Minibinder substitutions against a bacterial Tram-like protein

The target was a Tram-like protein from bacteria, and the sequence used may represent only one domain of it.

Target sequence: MNILNEAMKVLKLNLKPFDLTNLTKKKTYLCALNDENLLLIYTGKARFINKDAIFINNLANDFDLKYKYFFTKSPLCSKAKHYLEEKGFHIHAIL

The starting binder, a 63-residue minibinder: DEELFKRYLKIVNRMAETGDVDEEKLRRIISTLRRMKRESREFQMIMNIQILIRRAQRLLASQ

Folding the sequences together gives this model.
């Protein structure tokens, strides 16, 4: 099961995959959305840090969707997690 | 057209990155993007266009 399908199953969301290649050159993110929900997934091997959280929030602002989710199996910095939570993200990190 | 979208994406991103915002040009880009959105039949392109419109509108509002 790919990470996008896994994330949607864990979060119990029915979302359509969305290709980010026209919005960012970063290759370590996946996206799915519907009319109310935005899911962003970090797939990189490096620890997700506050700079990355700022990038994710800026990207999410372009979608302007009511509910925002962040999913990762990668190492996640506590500061980055708290930043995204403050911005209204529902964080799901699987160790 | 994906090529035209990519050109507008570069222009809008450069304005945002540099802070050198041409409001008149940005409004014309938004108008053209709205037409392109109405004509598009592809979900991916419709959403890409809508996102770029929102990005451009936010850039205008910050002026």
């Amino acid at each position: 099961m790919n990470i996008l399908n896994e994330a949607m199953k864990v979060l119990k969301l029915n979302l359509k995959p969305f290709d980010l290649t026209n919005l960012t050159k970063k290759k370590t993110y996946l996206c799915a959305l519907n009319d109310e929900n935005l899911l962003l997934i970090y797939t990189g091997k490096a620890r997700f840090i506050n700079k990355d959280a700022i990038f994710i929030n800026n990207l999410a602002n372009d979608f302007d969707l009511k509910y925002k989710y962040f999913f990762t199996k990668s190492p996640l910095c506590s500061k980055a997690k708290h930043y995204l939570e403050e911005k209204g993200f529902h964080i799901h990190a699987i160790l | 057209d994906e090529e035209l979208f990519k050109r507008y994406l570069k222009i809008v991103n450069r304005m945002a990155e540099t802070g050198d915002v041409d409001e008149e040009k940005l409004r014309r880009i938004i108008s053209t993007l709205r037409r392109m959105k109405r004509e598009s039949r592809e979900f991916q392109m419709i959403m890409n266009i809508q996102i770029l419109i929102r990005r451009a509108q936010r850039l205008l509002a910050s002026q």

The site on the target combined loop residues (K16 to D19, N22, L23 and D64), the strand residue L33 and a helical stretch that included N61, D62 and F63. The starting binder faced it with helix 3, using residues between positions 43 and 58, and with F5 and L9 of helix 1. All structures and binding changes described here were computational predictions, not experimental observations. Each variant was compared with the parent sequence, meaning the best design up to that point.

1. R58M replaced a binder arginine that lay against target N61, hydrogen-bonded to its backbone and formed a salt bridge with target D62. Predicted affinity was about the same, and the parent sequence was kept. The methionine found no lasting contact, which suggested that the arginine's polar interactions brought little net benefit, as is common for charged groups that water can also satisfy.

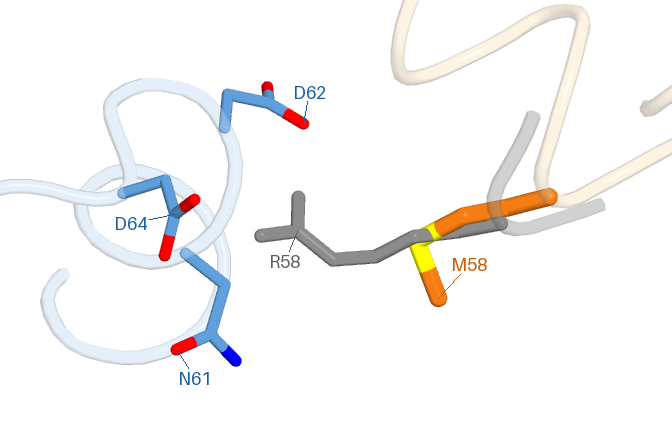
R58M beside target N61, D62 and D64, with the old side chain in gray, the new one in orange and target residues in blue. Each close-up shows one of several predicted models, with close polar atoms joined by dashes; only those that persist from model to model count as bonds in the text.

2. N48H changed a helix 3 asparagine that only grazed target F18, N22 and L23. The substitution was expected neither to help nor to hurt, and it was not retained. The histidine rested on target F18, while binder F43 reached target N34 and binder R55 reached target L23. Binder Q44, however, lost its hydrogen bond to the backbone of target D19, so gains and losses may have cancelled.

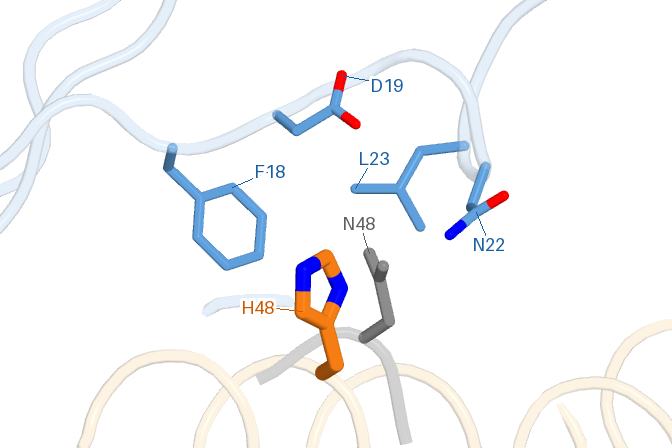
N48H with target F18, D19, N22 and L23.

3. R55A removed a binder side chain that formed a salt bridge with target D62. The variant was about as good a predicted binder as the parent sequence, which stayed in place. Alanine made no persistent contact with the target. Binder R58 also paired with D62 in the parent sequence, and this may have made R55 dispensable.

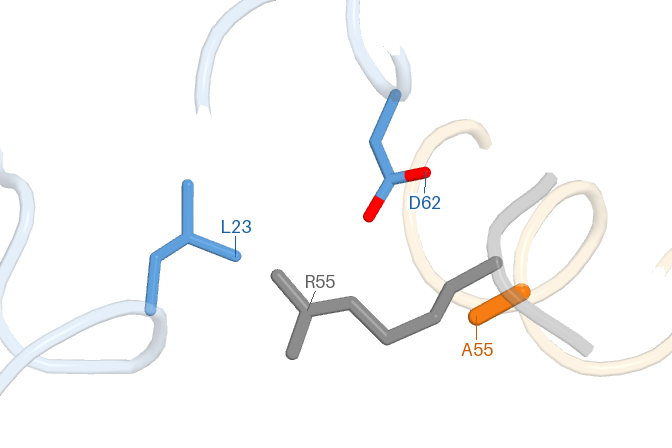
R55A with target L23 and D62.

4. F5L put leucine in place of a helix 1 phenylalanine that leaned on target N22. Predicted affinity hardly moved, and F5 was kept. The smaller leucine only brushed N22, suggesting that close contact between the ring and this polar loop residue was worth little in this background.

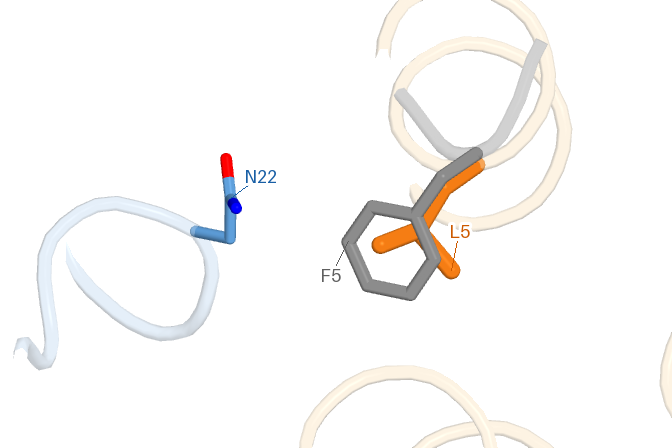
F5L beside target N22.

5. R54H exchanged a binder arginine that hydrogen-bonded to the backbone of target F63 and lay against target D64. Predicted affinity was higher, and the variant became the parent sequence. Histidine kept the contact with D64, added one with target D62 and made its hydrogen bond to the D62 backbone instead. A shorter, less flexible side chain may have suited this stretch of backbone because it gave up less freedom on binding.

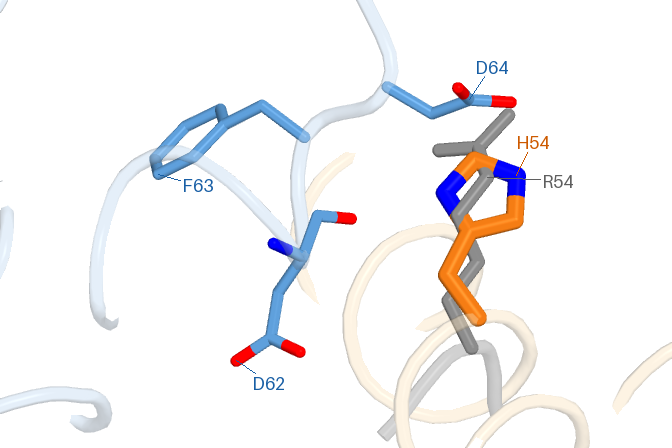
R54H with target D62, F63 and D64.

6. Q44K altered a binder glutamine that sat against target F18 and D19 and hydrogen-bonded to the D19 backbone. The substitution was expected to hurt and was dropped. The variant could not be placed reliably on the target, so no new contacts could be read. Lysine might have seemed a natural partner for aspartate, but the glutamine's bond was to the main chain, which a neutral amide probably fitted better.

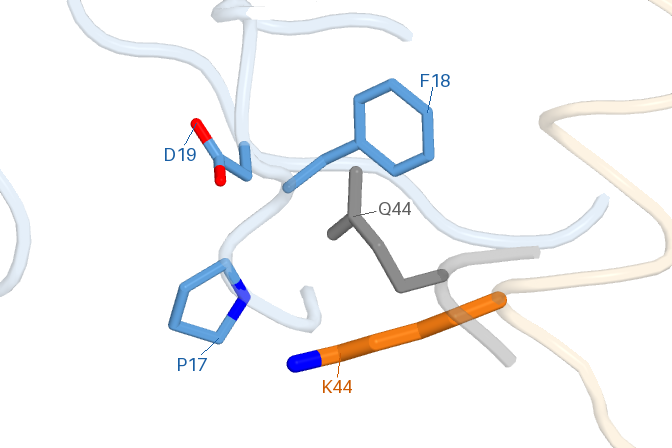
Q44K with target P17, F18 and D19.

7. F43D introduced aspartate where a binder phenylalanine had rested on target K16 and L33. This variant was a poorer predicted binder, and F43 stayed. Its bound arrangement was uncertain. The ring had probably covered L33 and the hydrocarbon part of K16, a role that a small charged group could not fill even with a lysine nearby.

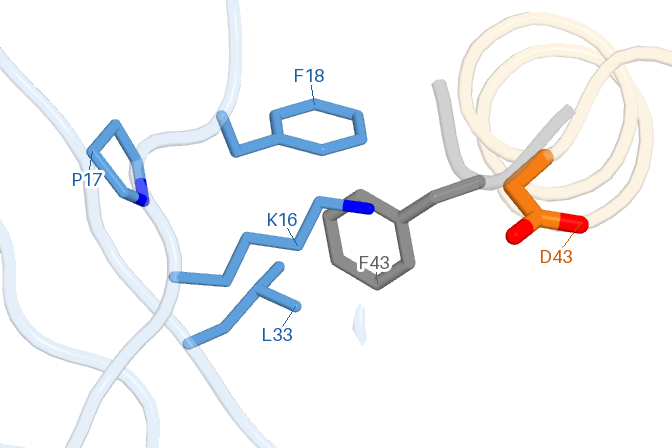
F43D with target K16, P17, F18 and L33.

8. Q44F placed an aromatic ring at the binder position that touched target F18 and D19 and bonded to the D19 backbone. Predicted affinity was lower, so the glutamine was kept. The ring lay across target K16, P17 and F18 but could not make the hydrogen bond. Binder F5 also left target N22, and binder F43 left target K16. The new packing apparently did not make up for those losses.

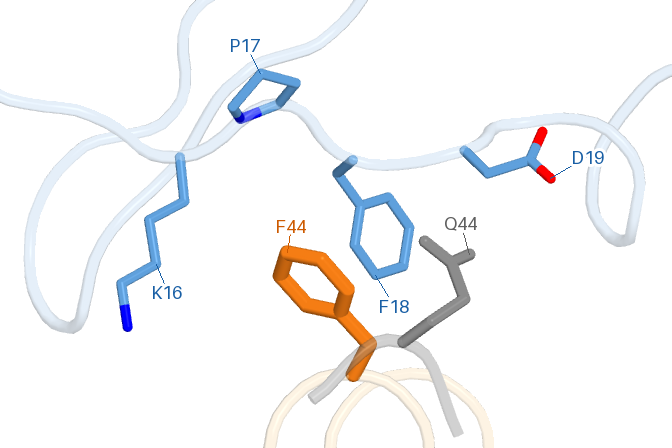
Q44F with target K16, P17, F18 and D19.

9. Q50R lengthened a helix 3 side chain that had only slight contact with target F63. Predicted affinity was essentially unchanged, and the substitution was not carried forward. The arginine skimmed target F63, D64 and L65, while binder H54 lost its hydrogen bond to the backbone of target D62. The added charge seemed to have found no firm partner.

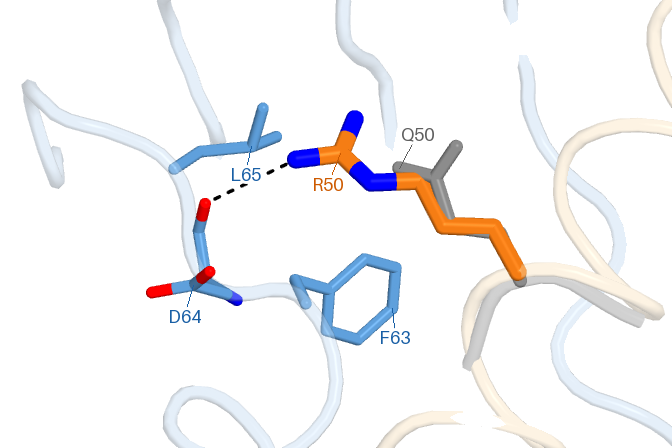
Q50R with target F63, D64 and L65.

10. I51W enlarged a binder residue that sat among target F18, L23, D62 and F63. The result was a better predicted binder, which became the parent sequence. Tryptophan gave up F18 but kept the other contacts, and it reached target L59, both packing against it and hydrogen-bonding to its backbone. The indole probably suited this largely nonpolar patch because it combined a broad hydrophobic face with an NH that could donate to a backbone carbonyl.

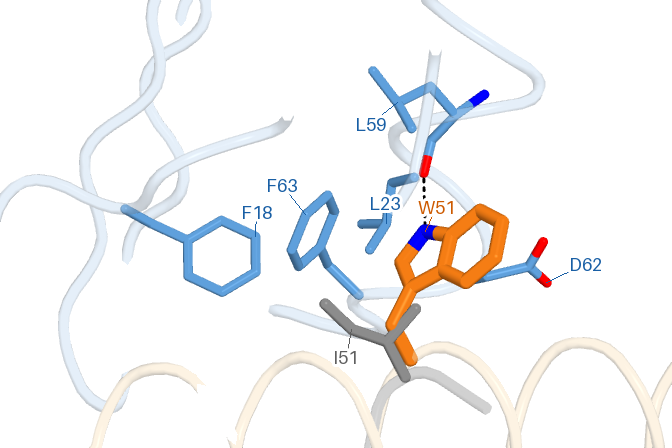
I51W with target F18, L23, L59, D62 and F63.

11. Q50R was made again, now alongside W51, in a parent sequence where binder Q50 just grazed target D62. Here it was expected to help, and it was adopted. The arginine hydrogen-bonded to the backbone of target F63. Binder F5 gained contact with target L23 and binder R58 regained its bond to the backbone of target N61, while binder N48 came off target F18. Only I51W distinguished this background from that of variant 9, so the tryptophan may have seated the helix in a way that let the arginine reach the backbone.

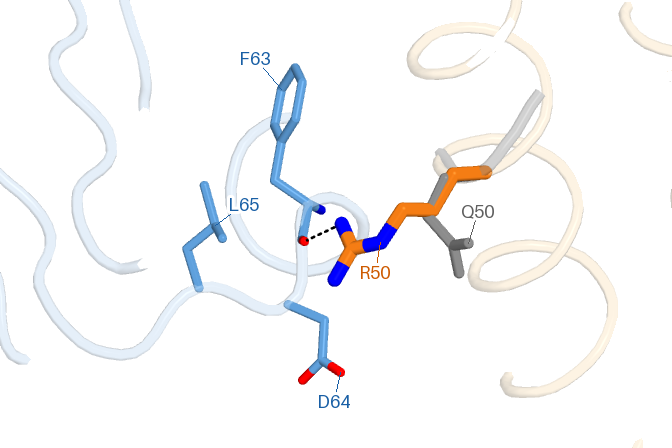
Q50R with target F63, D64 and L65.

12. Q44I put a branched hydrocarbon in place of the binder glutamine that contacted target F18 and bonded to the backbone of target D19. Predicted affinity was much lower, and the parent sequence stood. Isoleucine kept only the F18 contact. Binder L9, F43 and M47 picked up target N22, N34 and L65, respectively, but binder W51 lost both its packing and its hydrogen bond with target L59, and binder F5 lost target L23. Changes so widely spread suggested that the binder had shifted on the site.

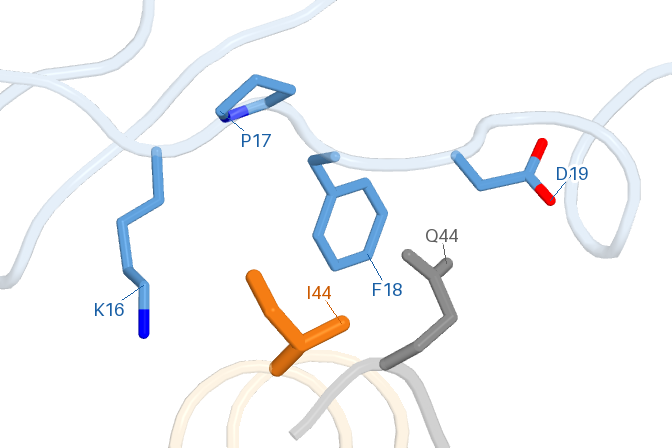
Q44I with target K16, P17, F18 and D19.

13. W51K replaced the binder tryptophan that lay against target L23, L59, D62 and F63 and bonded to the L59 backbone. The variant was a far poorer predicted binder and was discarded. No dependable model of the complex emerged. Lysine probably failed to fill the space left by the indole, and it would have brought a charge among mostly nonpolar side chains.

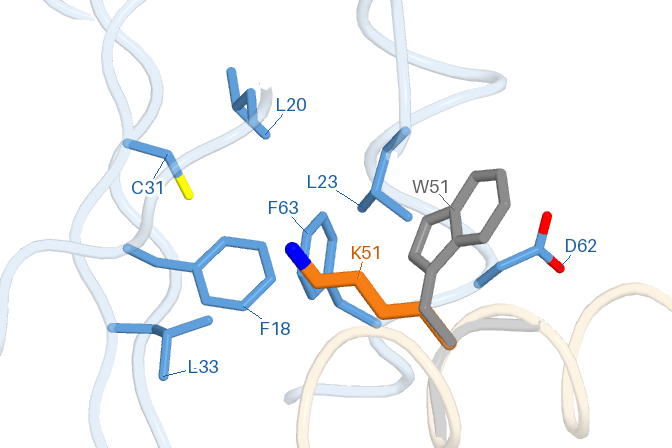
W51K, laid onto the earlier design's pose, with target F18, L20, L23, C31, L33, D62 and F63.

14. Q44R offered a longer, charged hydrogen-bond donor in place of the binder glutamine at target F18 and D19. It was expected to hurt considerably, and Q44 remained. Arginine made only glancing contact with F18 and no bond to D19. Binder L9, F43 and N48 gained contacts, but binder F5 lost its packing on target L23, binder R55 its packing on target D62, and binder R58 its bond to the backbone of target N61. The ability to donate a hydrogen bond was apparently not enough without glutamine's length and shape.

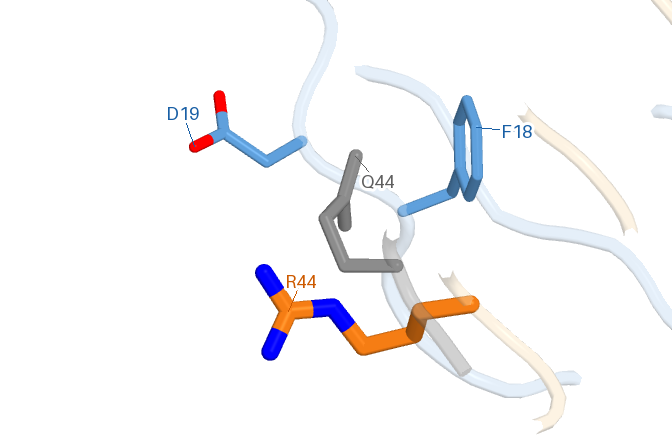
Q44R with target F18 and D19.

15. Q44F was repeated in the parent sequence containing R50 and W51, where the glutamine still touched target F18 and bonded to the backbone of target D19. Predicted affinity was far lower, and the substitution was again left out. This time the binder's position could not be established. As with the other replacements here, loss of the amide's fit to the loop was a plausible cause, although variant 2 had lost the hydrogen bond without a net predicted penalty.

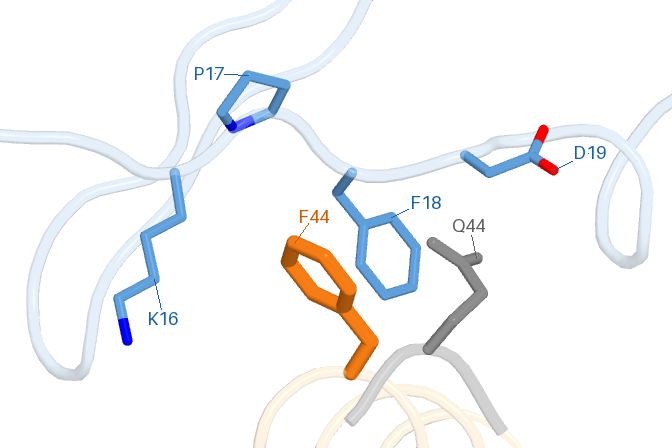
Q44F with target K16, P17, F18 and D19.

16. F5D put aspartate at the helix 1 position whose ring by then covered target N22 and L23. The variant was a poorer predicted binder, so F5 was retained. Aspartate held no stable contact with the target. Together with the earlier tolerance of leucine, this suggested a preference for nonpolar character, though the two substitutions were made in different parent sequences.

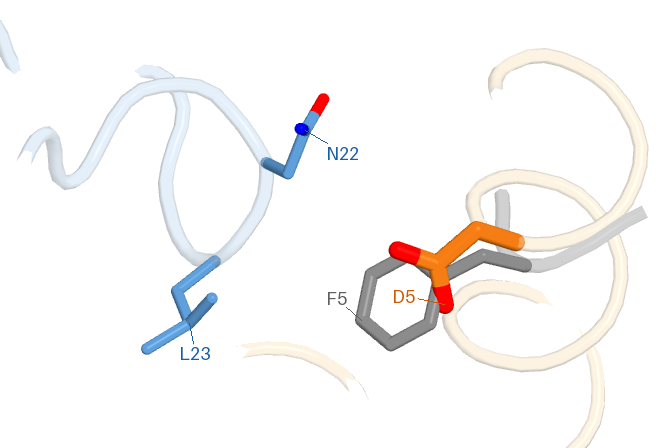
F5D with target N22 and L23.

17. L9K changed a helix 1 leucine that had only marginal contact with target N22 and L23 in this parent sequence. Predicted affinity stayed about level, and the substitution was not kept. Lysine settled against both residues, yet the closer contact brought no expected gain. The position probably lay at the rim of the interface, where a lysine could touch the target with its hydrocarbon stem and leave its charge in water.

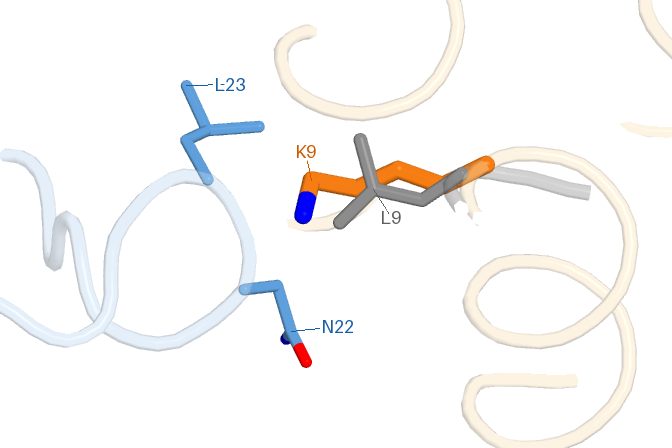
L9K with target N22 and L23.

18. M47V shortened a helix 3 side chain that rested on target F18 and L33. Predicted affinity was higher, and the variant became the parent sequence. Valine kept both contacts and added target F63. Binder F43 and N48 closed onto target F18, although binder R50 lost its hydrogen bond to the F63 backbone. The compact side chain may have let the helix sit more snugly against the hydrophobic patch.

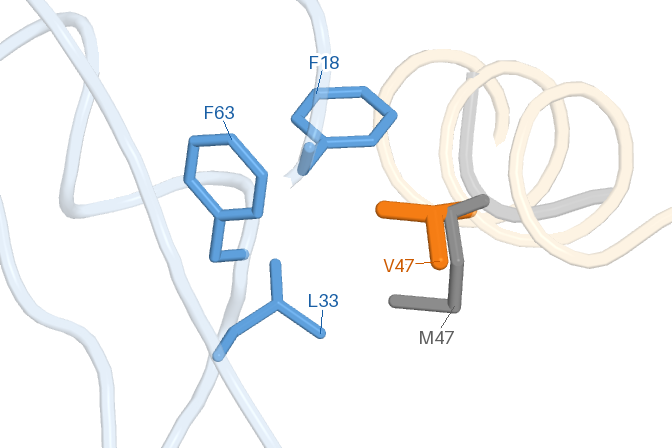
M47V with target F18, L33 and F63.

19. V47L added a carbon and moved the branch point of the binder residue touching target F18, L33 and F63. The substitution was expected to hurt, and valine was kept. Leucine contacted F18 and L33 but not F63. Binder F43 lost target F18 and L33, and binder N48 moved from target F18 to L23. Like methionine, leucine extended farther than valine and may have held its neighbours away from the surface.

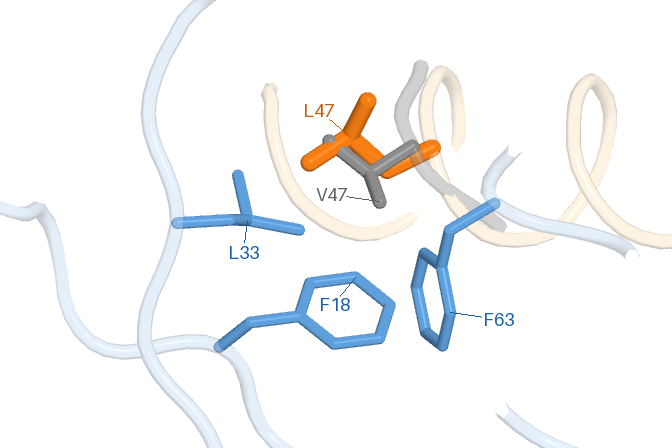
V47L with target F18, L33 and F63.

The best design overall was variant 18, which carried M47V+Q50R+I51W+R54H. Its predicted affinity was far higher than that of the starting binder, and its interface was modelled with confidence.

Final sequence: DEELFKRYLKIVNRMAETGDVDEEKLRRIISTLRRMKRESREFQMIVNIRWLIHRAQRLLASQ

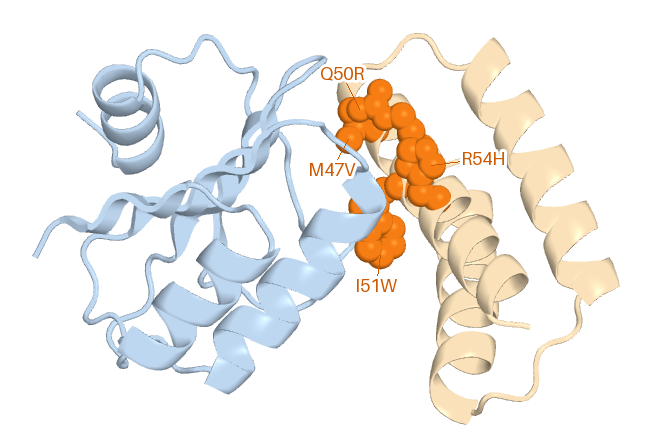
The whole final complex, with the target in pale blue, the binder in pale orange and the side chains that differ from the start as orange spheres.

Taken together, the predictions favored a binder helix that covered the target's nonpolar F18, L23, L33, L59 and F63 and made hydrogen bonds to the nearby backbone. Binder positions 43, 44, 47, 51 and 54 carried the interface. The preferred side chains were a nonpolar ring at 43, glutamine at 44 for the target D19 backbone, compact valine at 47, tryptophan at 51 to reach target L59, and histidine at 54 for the target D62 backbone. A hydrophobic residue at binder position 5 appeared to give support from helix 1. Arginine at 50 was expected to help only once W51 was present, and its hydrogen bond did not persist in the final design.

The predictions disfavored aspartate at binder positions 5 and 43, lysine at 51, the longer side chains at 47 and every replacement tried at 44, whether charged, branched or aromatic. They were indifferent to the single substitutions made at binder positions 9, 48, 55 and 58, including those that removed a salt bridge to target D62. On this site they favored close nonpolar fit and well-placed backbone hydrogen bonds over charge pairing.